Client: What is the target, and which sequences do we start from?

Consultant: The target is plethodontid modulating factor, a salamander protein from Plethodontinae, possibly shown here as a single domain. The binder is a nanobody, numbered sequentially along its chain.
Target sequence: MRSTALLIVLVALFSTGEALRCYELDGTIVECEPGNDDICMYFNDGAEEFRRCGMRGECEDIDAIMKTDSTTFQCCSDDLCNA
Starting nanobody sequence: QVQLVESGGGSVQPGGSLRLSCVVSGYTISGLRFGWFRQVPGKGLEWVSGINPANGNAYYADSVKGRFTISQDNAKNTVYLQMNSLKPEDTAMYYCAALLIHRDQHDMDLYWGKGTQVTVSS

Structure prediction before any mutation:
């Protein structure tokens, strides 16, 4: 009767092992939460500076608006890539 | 909650000038990053100019450099596009867009105005 529930739980546990990790500005390493785990970001436009996890749509929006070079903004999808 | 309202469009002859305004409510412009875009019906959206109101840095597409000037008035919470030496090919619907920068783990928000028509015809 409950074997379907056990399979769902086991599948969920097996599927959670490879979350993207990113740096924060202070050098802290964070594991990105589901829904905020597409990319790591570095942002610095001279007025704001941060490093964090994020989503690819954010990178597209920044690129569309700011037309900046890579030294003020970087999105990347490899583990710990936003050093 | 952030709203952008464009105005200042209209009809002018070639060589004329117009000043577009993008009035912002719901957030101070120093926390936003702006772009002006334009679109001719049936064609793609074209980036025209951008400004970072926090430091005043301004950027222009090659097709408008020397003719258009983007600026800001913090007291009026407004971004402007001064368009000089207008040509028939500048005819388009002009949109103001603003990106709200989130330093914490939130999606960034992109806001658009409804547009203002610019028509340059002889």
């Amino acid at each position: 009767m409950r074997s379907t529930a056990l399979l769902i739980v086991l599948v969920a546990l097996f599927s959670t092992g490879e979350a993207l990790r990113c740096y924060e500005l202070d050098g802290t390493i964070v594991e990105c939460e589901p829904g905020n785990d597409d990319i790591c970001m570095y942002f610095n436009d001279g007025a704001e500076e941060f490093r964090r996890c994020g989503m690819r749509g954010e990178c597209e929006d920044i690129d569309a608006i700011m037309k900046t070079d890579s030294t003020t903004f970087q999105c990347c999808s490899d583990d710990l890539c936003n050093a | 909650q952030v709203q952008l309202v464009e105005s200042g469009g209209g009809s002018v002859q070639p060589g004329g000038s117009l000043r577009l305004s993008c009035v912002v409510s719901g957030y101070t412009i120093s926390g936003l990053r702006f772009g002006w875009f334009r679109q001719v019906p049936g064609k793609g959206l074209e980036w025209v100019s951008g400004i970072n109101p926090a430091n005043g840095n301004a950027y222009y597409a090659d097709s408008v450099k020397g003719r258009f000037t983007i600026s800001q008035d913090n007291a009026k919470n407004t971004v402007y596009l001064q368009m000089n030496s207008l040509k028939p090919e500048d005819t388009a619907m002009y949109y103001c867009a603003a990106l709200l920068i989130h330093r914490d783990q939130h999606d960034m928000d992109l806001y658009w105005g409804k547009g203002t028509q610019v028509t340059v015809s002889s």
All structures and outcomes here are computed, not measured: each effect comes from comparing the interface scores that a structure prediction model gives to two designs.

Client: Where does the nanobody sit?

Consultant: In the model it covers a mixed surface. Target strands supply Met41, Phe43, Phe50 and Arg52; helices supply Glu58, Asp61, Ile62 and Ile65; loops add Asp45, Ala47, Glu48, Met66, Lys67 and Thr68. The binder's Arg33, in CDR1, forms a salt bridge with target Asp45, and its CDR2 residues Asn52 and Asn55 hydrogen-bond to that same aspartate. Its CDR3 brings Leu99, Ile101, Met108 and Leu110 to the greasy patches, while Arg103 pairs with target Glu48.

Client: Does the variant H102E with Q105R strengthen or weaken the complex with the target?

Consultant: It weakens it, by a large predicted margin, so the starting design remains the incumbent. Both replacements are in CDR3. His102 makes a backbone hydrogen bond to target Arg52, and Gln105 only grazes that arginine. Neither new side chain is placed with confidence. Q105R may bring a second positive charge towards Arg52, but the pair can't be untangled.

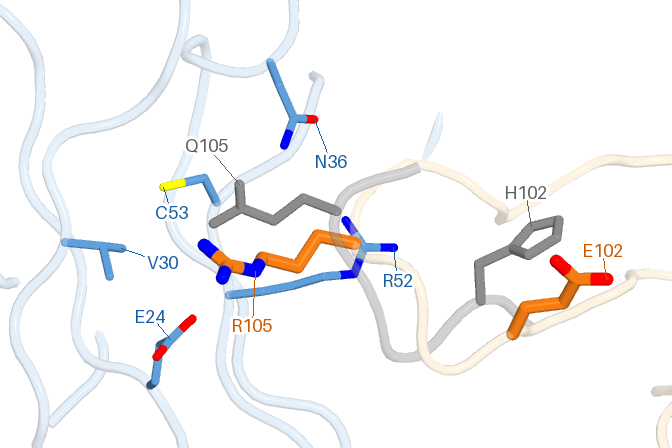
Close-up of H102E and Q105R laid onto the earlier pose, with old side chains gray, new ones orange and target residues, including Asn36 and Arg52, blue. Throughout, dashed lines are the polar contacts of just the one model drawn; the discussion ignores those that don't recur across predictions.

Client: Predict the outcome of F34Y on complex formation with the target.

Consultant: Complex formation is predicted to be strongly disfavoured, and the starting design stays the incumbent. Phe34 is in CDR1 and has only a slight touch on target Ile65; Tyr34 has the same. The losses lie elsewhere: Leu99 leaves Asp61, His102 loses its backbone bond to Arg52, and Arg103 comes away from Phe50. Perhaps the added hydroxyl is poorly tolerated in a greasy setting, though the direct contacts don't show it.

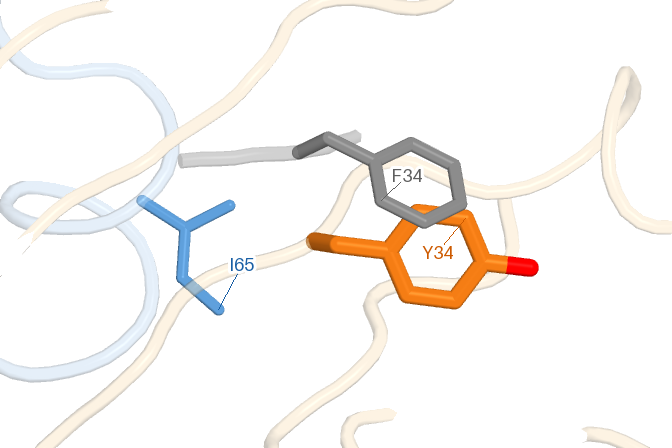
Close-up of F34Y beside the target's Ile65.

Client: Categorise Q105D with M108L: affinity-enhancing, affinity-reducing, or affinity-neutral.

Consultant: Affinity-enhancing, by prediction, and plainly so. This variant becomes the incumbent. Both positions are in CDR3. Met108 touches target Met41, Phe50, Glu58 and Ile62 and makes a backbone hydrogen bond to Glu58; Leu108 keeps only the Glu58 and Ile62 contacts. Asp105 still just grazes Arg52, as Gln105 does, while His106 now rests against Phe50. Some contacts of Leu99, His102 and Arg103 disappear, so the contact changes don't account for the gain. A negative charge near Arg52 may help, but the two replacements aren't separated.

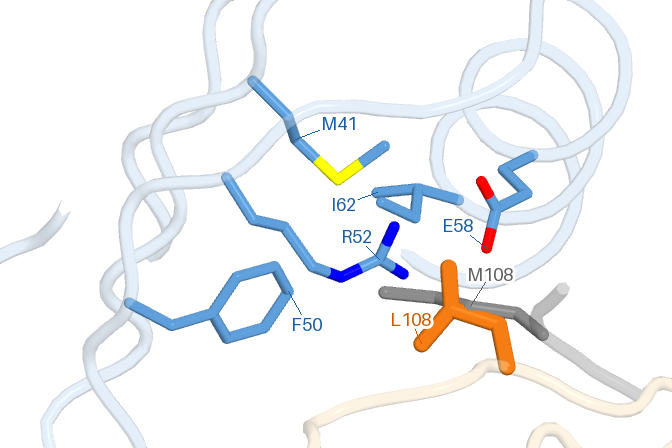
Close-up of M108L with the target's Met41, Phe50, Arg52, Glu58 and Ile62.

Client: Can I order L108I, built on the new incumbent, without worrying about losing binding?

Consultant: Yes, predicted binding should hold steady; the incumbent is kept. Ile108 covers the same Glu58 and Ile62 as Leu108 and adds a backbone hydrogen bond to Glu58. Leu99 also picks up Asp61 and Met66. The likely reason for so little change is that one branched aliphatic side chain replaces another of equal size.

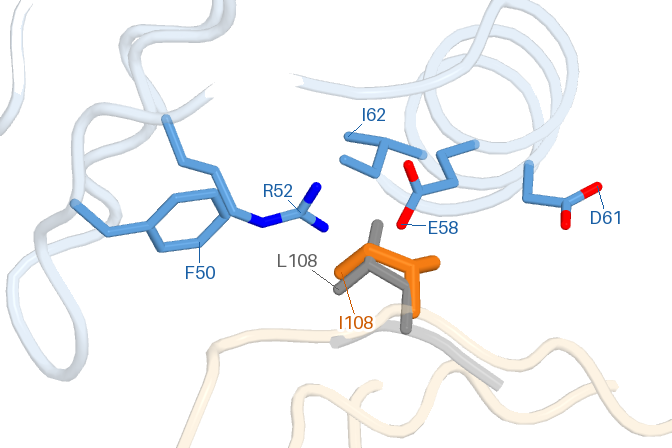
Close-up of L108I with the target's Phe50, Arg52, Glu58, Asp61 and Ile62.

Client: Is the L99R variant predicted to strengthen or weaken binding to the target?

Consultant: Predicted to weaken it, by a large margin, so the incumbent stands. Leu99, early in CDR3, sits against target Ile62 and Ile65. Arg99 has no reliably modelled position. The probable problem is a charged side chain where two isoleucines offer a greasy surface.

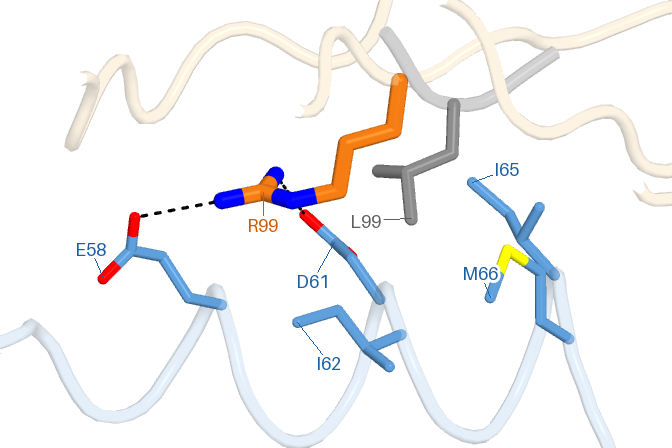
Close-up of L99R with the target's Glu58, Asp61, Ile62, Ile65 and Met66.

Client: Does A97L with L108R strengthen or weaken the complex with the target?

Consultant: It weakens it in the prediction, clearly but not drastically, and the incumbent stays. Ala97, in CDR3, has a faint contact with target Ile65, which Leu97 turns into a fuller one. Arg108 gives up Glu58 and Ile62 for Gly57 and a salt bridge with Asp61. Meanwhile His106 loses both Phe50 and its backbone bond to Arg52. A new salt bridge evidently doesn't make up for the rest, though the fault can't be assigned to either replacement alone.

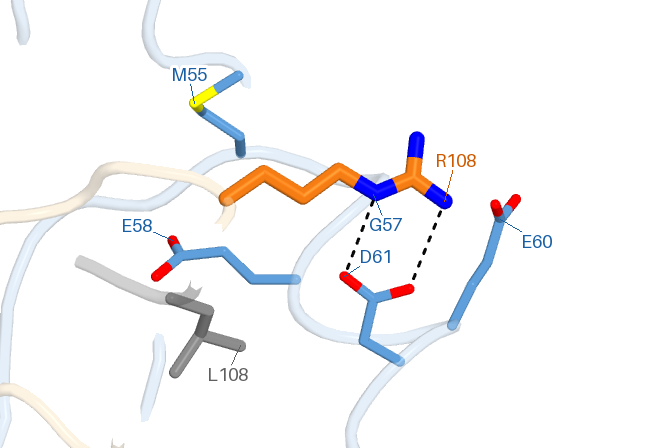
Close-up of L108R, with the old binder laid onto the new pose, near the target's Met55, Gly57, Glu58, Glu60 and Asp61.

Client: Predict the outcome of L108V on complex formation with the target.

Consultant: Predicted to leave complex formation essentially unaffected; the incumbent stays. Val108 still covers Glu58 and Ile62 and gains a backbone hydrogen bond to Glu58, while Leu99 reaches Asp61. Valine is a little smaller than leucine but still greasy, which is probably why the position tolerates it.

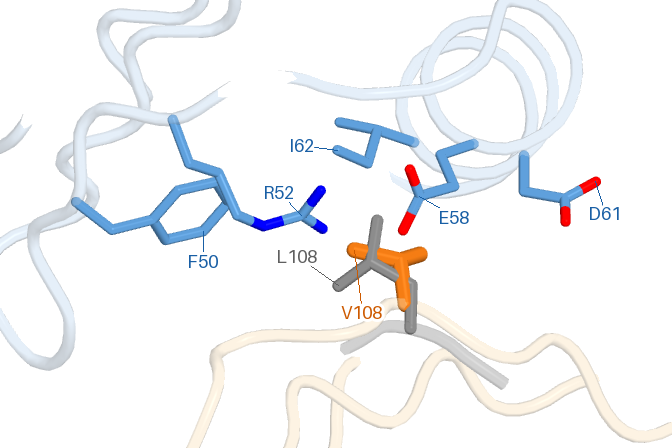
Close-up of L108V with the target's Phe50, Arg52, Glu58, Asp61 and Ile62.

Client: Categorise A97K with D107T: affinity-enhancing, affinity-reducing, or affinity-neutral.

Consultant: Affinity-neutral, by prediction, so the incumbent is unchanged. Lys97 lies against target Ile65 more fully than Ala97 does. Asp107, also in CDR3, sits near target Glu58, negative beside negative; Thr107 removes that clash of charge and just touches Arg52. Leu110 loses Asp61. Easing the repulsion might be expected to help, but no net gain appears, and the pair could be hiding opposing effects.

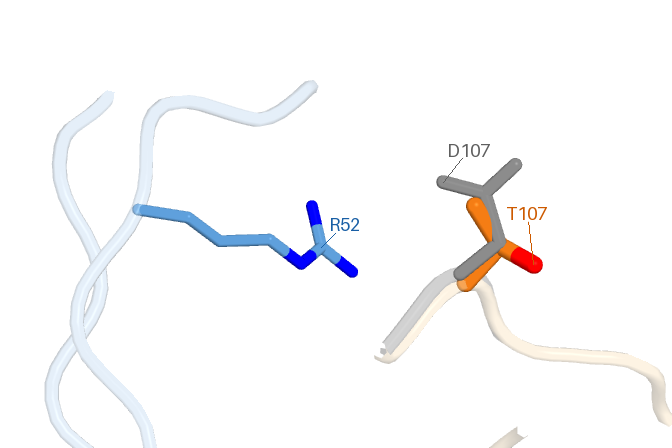
Close-up of D107T beside the target's Arg52.

Client: Can I order N52G without worrying about losing binding?

Consultant: Yes, binding should hold about steady in the prediction, and the incumbent stays. Asn52, in CDR2, hydrogen-bonds to target Asp45. Gly52 has no side chain to do so and makes no lasting contact. Pro53 gains Ala47, while Leu110 loses Ile65. One possible reading is that this hydrogen bond is dispensable while Arg33 and Asn55 still hold Asp45.

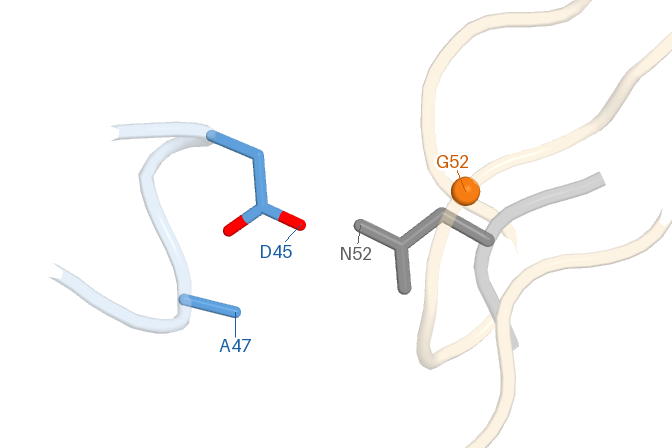
Close-up of N52G with the target's Asp45 and Ala47.

Client: Is the H106P variant predicted to strengthen or weaken binding to the target?

Consultant: Predicted to weaken it, plainly, so the incumbent stays. His106, in CDR3, rests on target Phe50 and makes a backbone hydrogen bond to Arg52. Pro106 has neither and leans on Asn36 instead. New contacts from Leu99 to Asp61 and Arg103 to Phe50 don't rescue it. The lost aromatic contact and backbone bond are the likely cost.

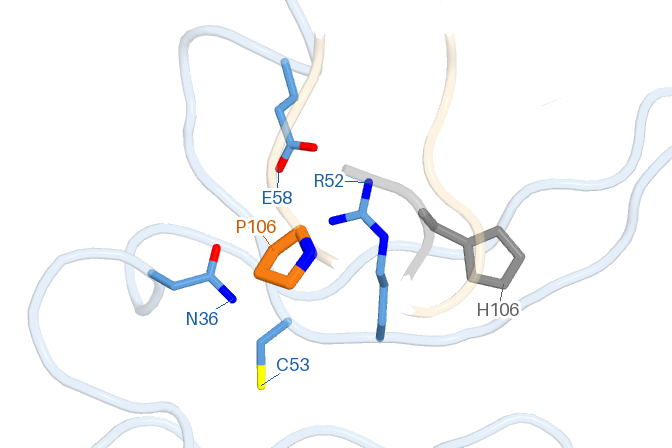
Close-up of H106P, with the old binder laid onto the new pose, near the target's Asn36, Arg52, Cys53 and Glu58.

Client: Does I101A strengthen or weaken the complex with the target?

Consultant: It weakens it, with a large predicted drop; the incumbent is kept. Ile101, in the middle of CDR3, sits on target Phe43. Ala101 still touches Phe43, and Glu48 too, but offers far less greasy surface, which is the likely cause. The surroundings also rearrange: Leu108 swaps Glu58 for Phe43 and Phe50, and Asn52 loses its hydrogen bond to Asp45.

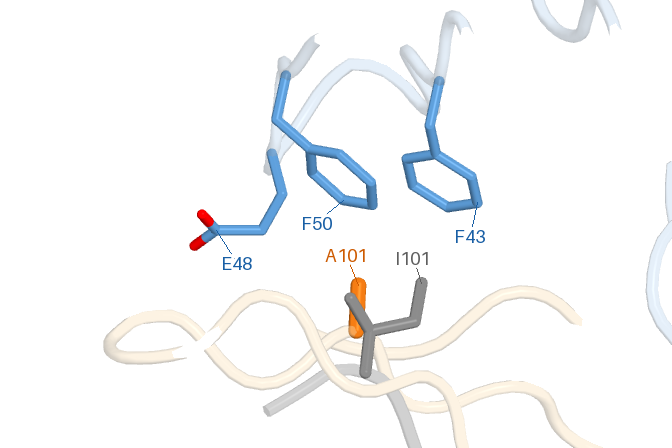
Close-up of I101A with the target's Phe43, Glu48 and Phe50.

Client: Predict the outcome of R33S with F34L on complex formation with the target.

Consultant: Complex formation is predicted to be strongly disfavoured, and the incumbent stays. Both replacements are in CDR1. Arg33 bridges to target Asp45 and covers Met66; Ser33 keeps Met66 but has no charge for Asp45. Asn52's bond to Asp45 goes too. Leu34 brushes Ile65 just as Phe34 does. Losing the salt bridge is a plausible cause, but F34L may contribute.

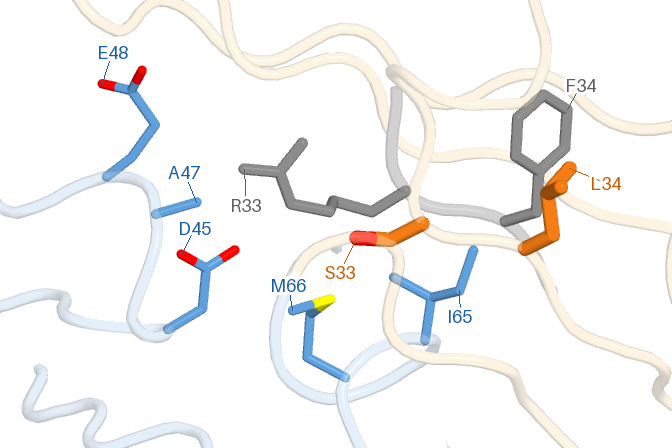
Close-up of R33S and F34L with the target's Asp45, Ala47, Glu48, Ile65 and Met66.

Client: Categorise Y59F: affinity-enhancing, affinity-reducing, or affinity-neutral.

Consultant: Affinity-neutral, by prediction; the incumbent is retained. Tyr59, in CDR2, lightly touches target Lys67 and Thr68, and Phe59 settles more firmly on Thr68. The aromatic ring is kept and only a hydroxyl goes, so that hydroxyl seems to matter little here.

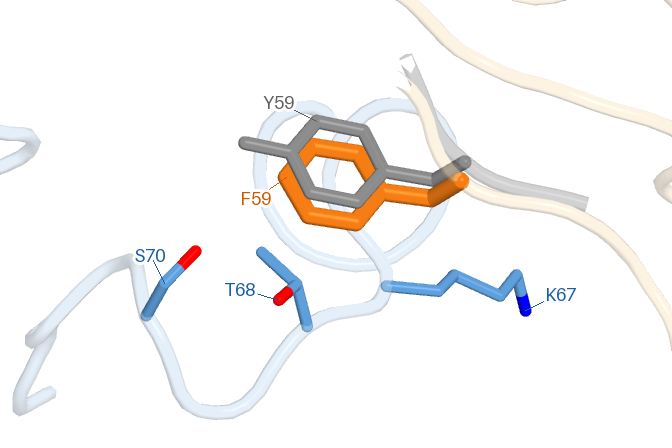
Close-up of Y59F with the target's Lys67, Thr68 and Ser70.

Client: Can I order L108A without worrying about losing binding?

Consultant: No, predicted binding likely drops, and by a lot. The incumbent stays. Ala108 leaves Glu58 and Ile62 and touches Phe50 instead, while His106 loses Phe50 and its backbone bond to Arg52. Since isoleucine and valine hold level here, the trouble is probably that alanine is too small to fill the space.

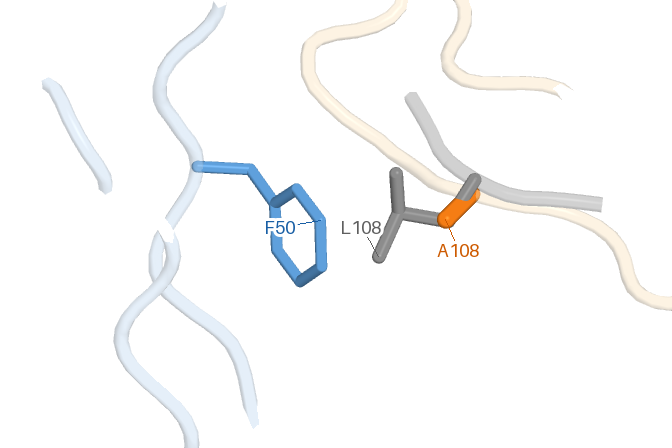
Close-up of L108A, with the old binder laid onto the new pose, beside the target's Phe50.

Client: Is the R33I with L108R variant predicted to strengthen or weaken binding to the target?

Consultant: Predicted to weaken it, by a large margin, leaving the incumbent in place. Ile33 keeps Met66 and adds Ile65, but can't pair with Asp45 as Arg33 does. Arg108 trades Glu58 and Ile62 for a salt bridge with Asp61. The whole pose shifts, and His106 loses its contacts with Phe50 and Arg52. Losing the positive charge at 33 may hurt, but the blame can't be divided between the two.

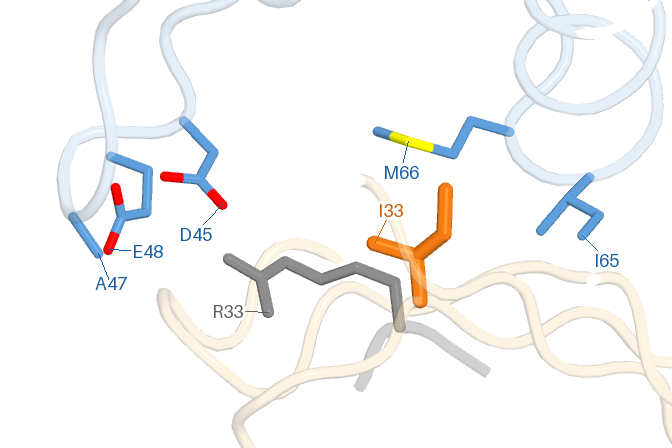
Close-up of R33I with the target's Asp45, Ala47, Glu48, Ile65 and Met66.

Client: Does L99Y strengthen or weaken the complex with the target?

Consultant: It weakens it, again by a large predicted margin, and the incumbent stays. Tyr99 keeps Ile65, gives up Ile62, and reaches Phe43 and Met66. Leu108 loses Glu58. So Tyr99 touches plenty of target, yet ranks far lower; a bulkier, more polar side chain probably fits this spot poorly.

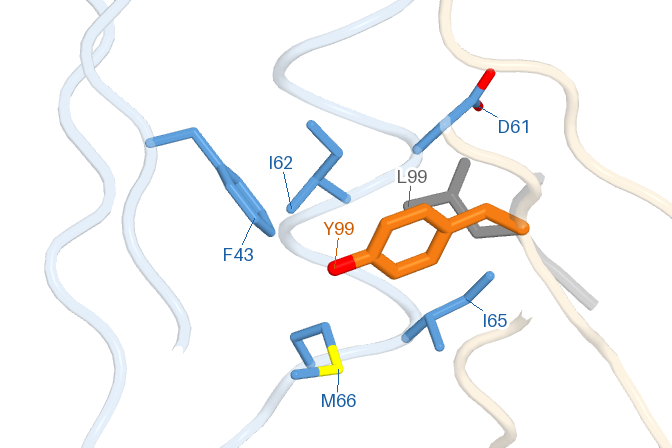
Close-up of L99Y with the target's Phe43, Asp61, Ile62, Ile65 and Met66.

Client: Predict the outcome of Y59F with L110G on complex formation with the target.

Consultant: Complex formation is predicted to be strongly disfavoured; the incumbent stays. Phe59 again rests on Thr68. Leu110, late in CDR3, covers target Asp61 and Ile65, and Gly110 merely skims them. His106 also loses Phe50. Because Y59F alone is neutral on this same incumbent, the drop points to L110G, probably through the loss of a greasy side chain.

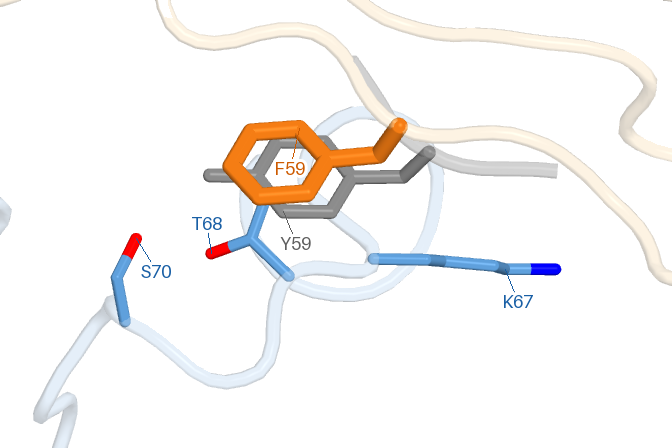
Close-up of Y59F with the target's Lys67, Thr68 and Ser70.

Client: Categorise P53G: affinity-enhancing, affinity-reducing, or affinity-neutral.

Consultant: Affinity-enhancing, by prediction, and plainly so; this variant becomes the incumbent. Position 53 is in CDR2, and neither Pro53 nor Gly53 holds a lasting contact with the target. The contacts therefore don't explain the gain.

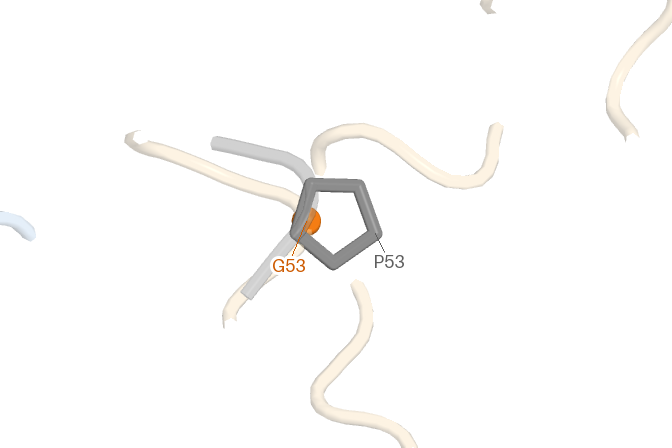
Close-up of P53G, with no target residue near enough to be drawn.

Client: Which design is the overall best, then?

Consultant: The last incumbent, which carries Q105D, M108L and P53G and ranks better than the start. Its predicted interface is held with only moderate confidence.
Final nanobody sequence: QVQLVESGGGSVQPGGSLRLSCVVSGYTISGLRFGWFRQVPGKGLEWVSGINGANGNAYYADSVKGRFTISQDNAKNTVYLQMNSLKPEDTAMYYCAALLIHRDDHDLDLYWGKGTQVTVSS

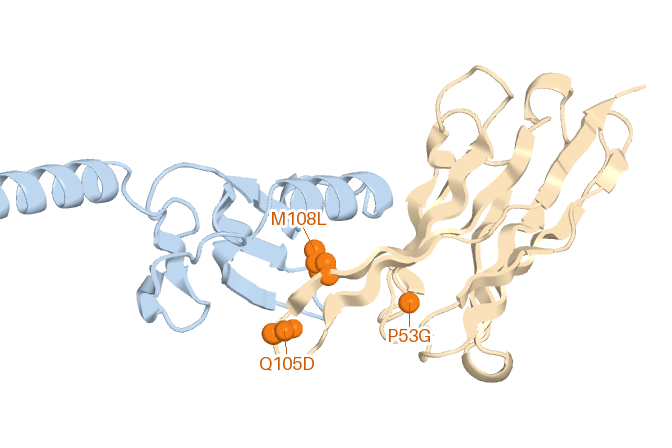
The whole final complex, target pale blue and binder pale orange, with the side chains that differ from the start as orange spheres.

Client: What does this target want from a binder?

Consultant: The predictions favor a greasy CDR3 core set against the target's Phe43, Phe50, Ile62 and Ile65. Position 99 wants leucine; arginine and tyrosine both rank far lower. Position 101 wants more bulk than alanine, and isoleucine serves. Position 108 accepts leucine, isoleucine or valine, but not alanine, and arginine appears only in weaker variants that carry a second replacement. Position 110 appears to need its leucine rather than glycine.

Around that core, keep His106 rather than proline, and keep Phe34 rather than tyrosine. Arg33 looks valuable opposite the target's Asp45, since both variants lacking it fall far behind, though each also changes another residue. Aspartate at 105, near the target's Arg52, is promising but never tested apart from M108L.

CDR2 is more forgiving: N52G and Y59F change little, and P53G helps for reasons the contacts don't reveal. Above all, avoid shrinking the greasy CDR3 side chains or putting charge at 99, and don't count on a new salt bridge or a few extra contacts to repay a lost fit. Whether any of these designs really binds remains unknown.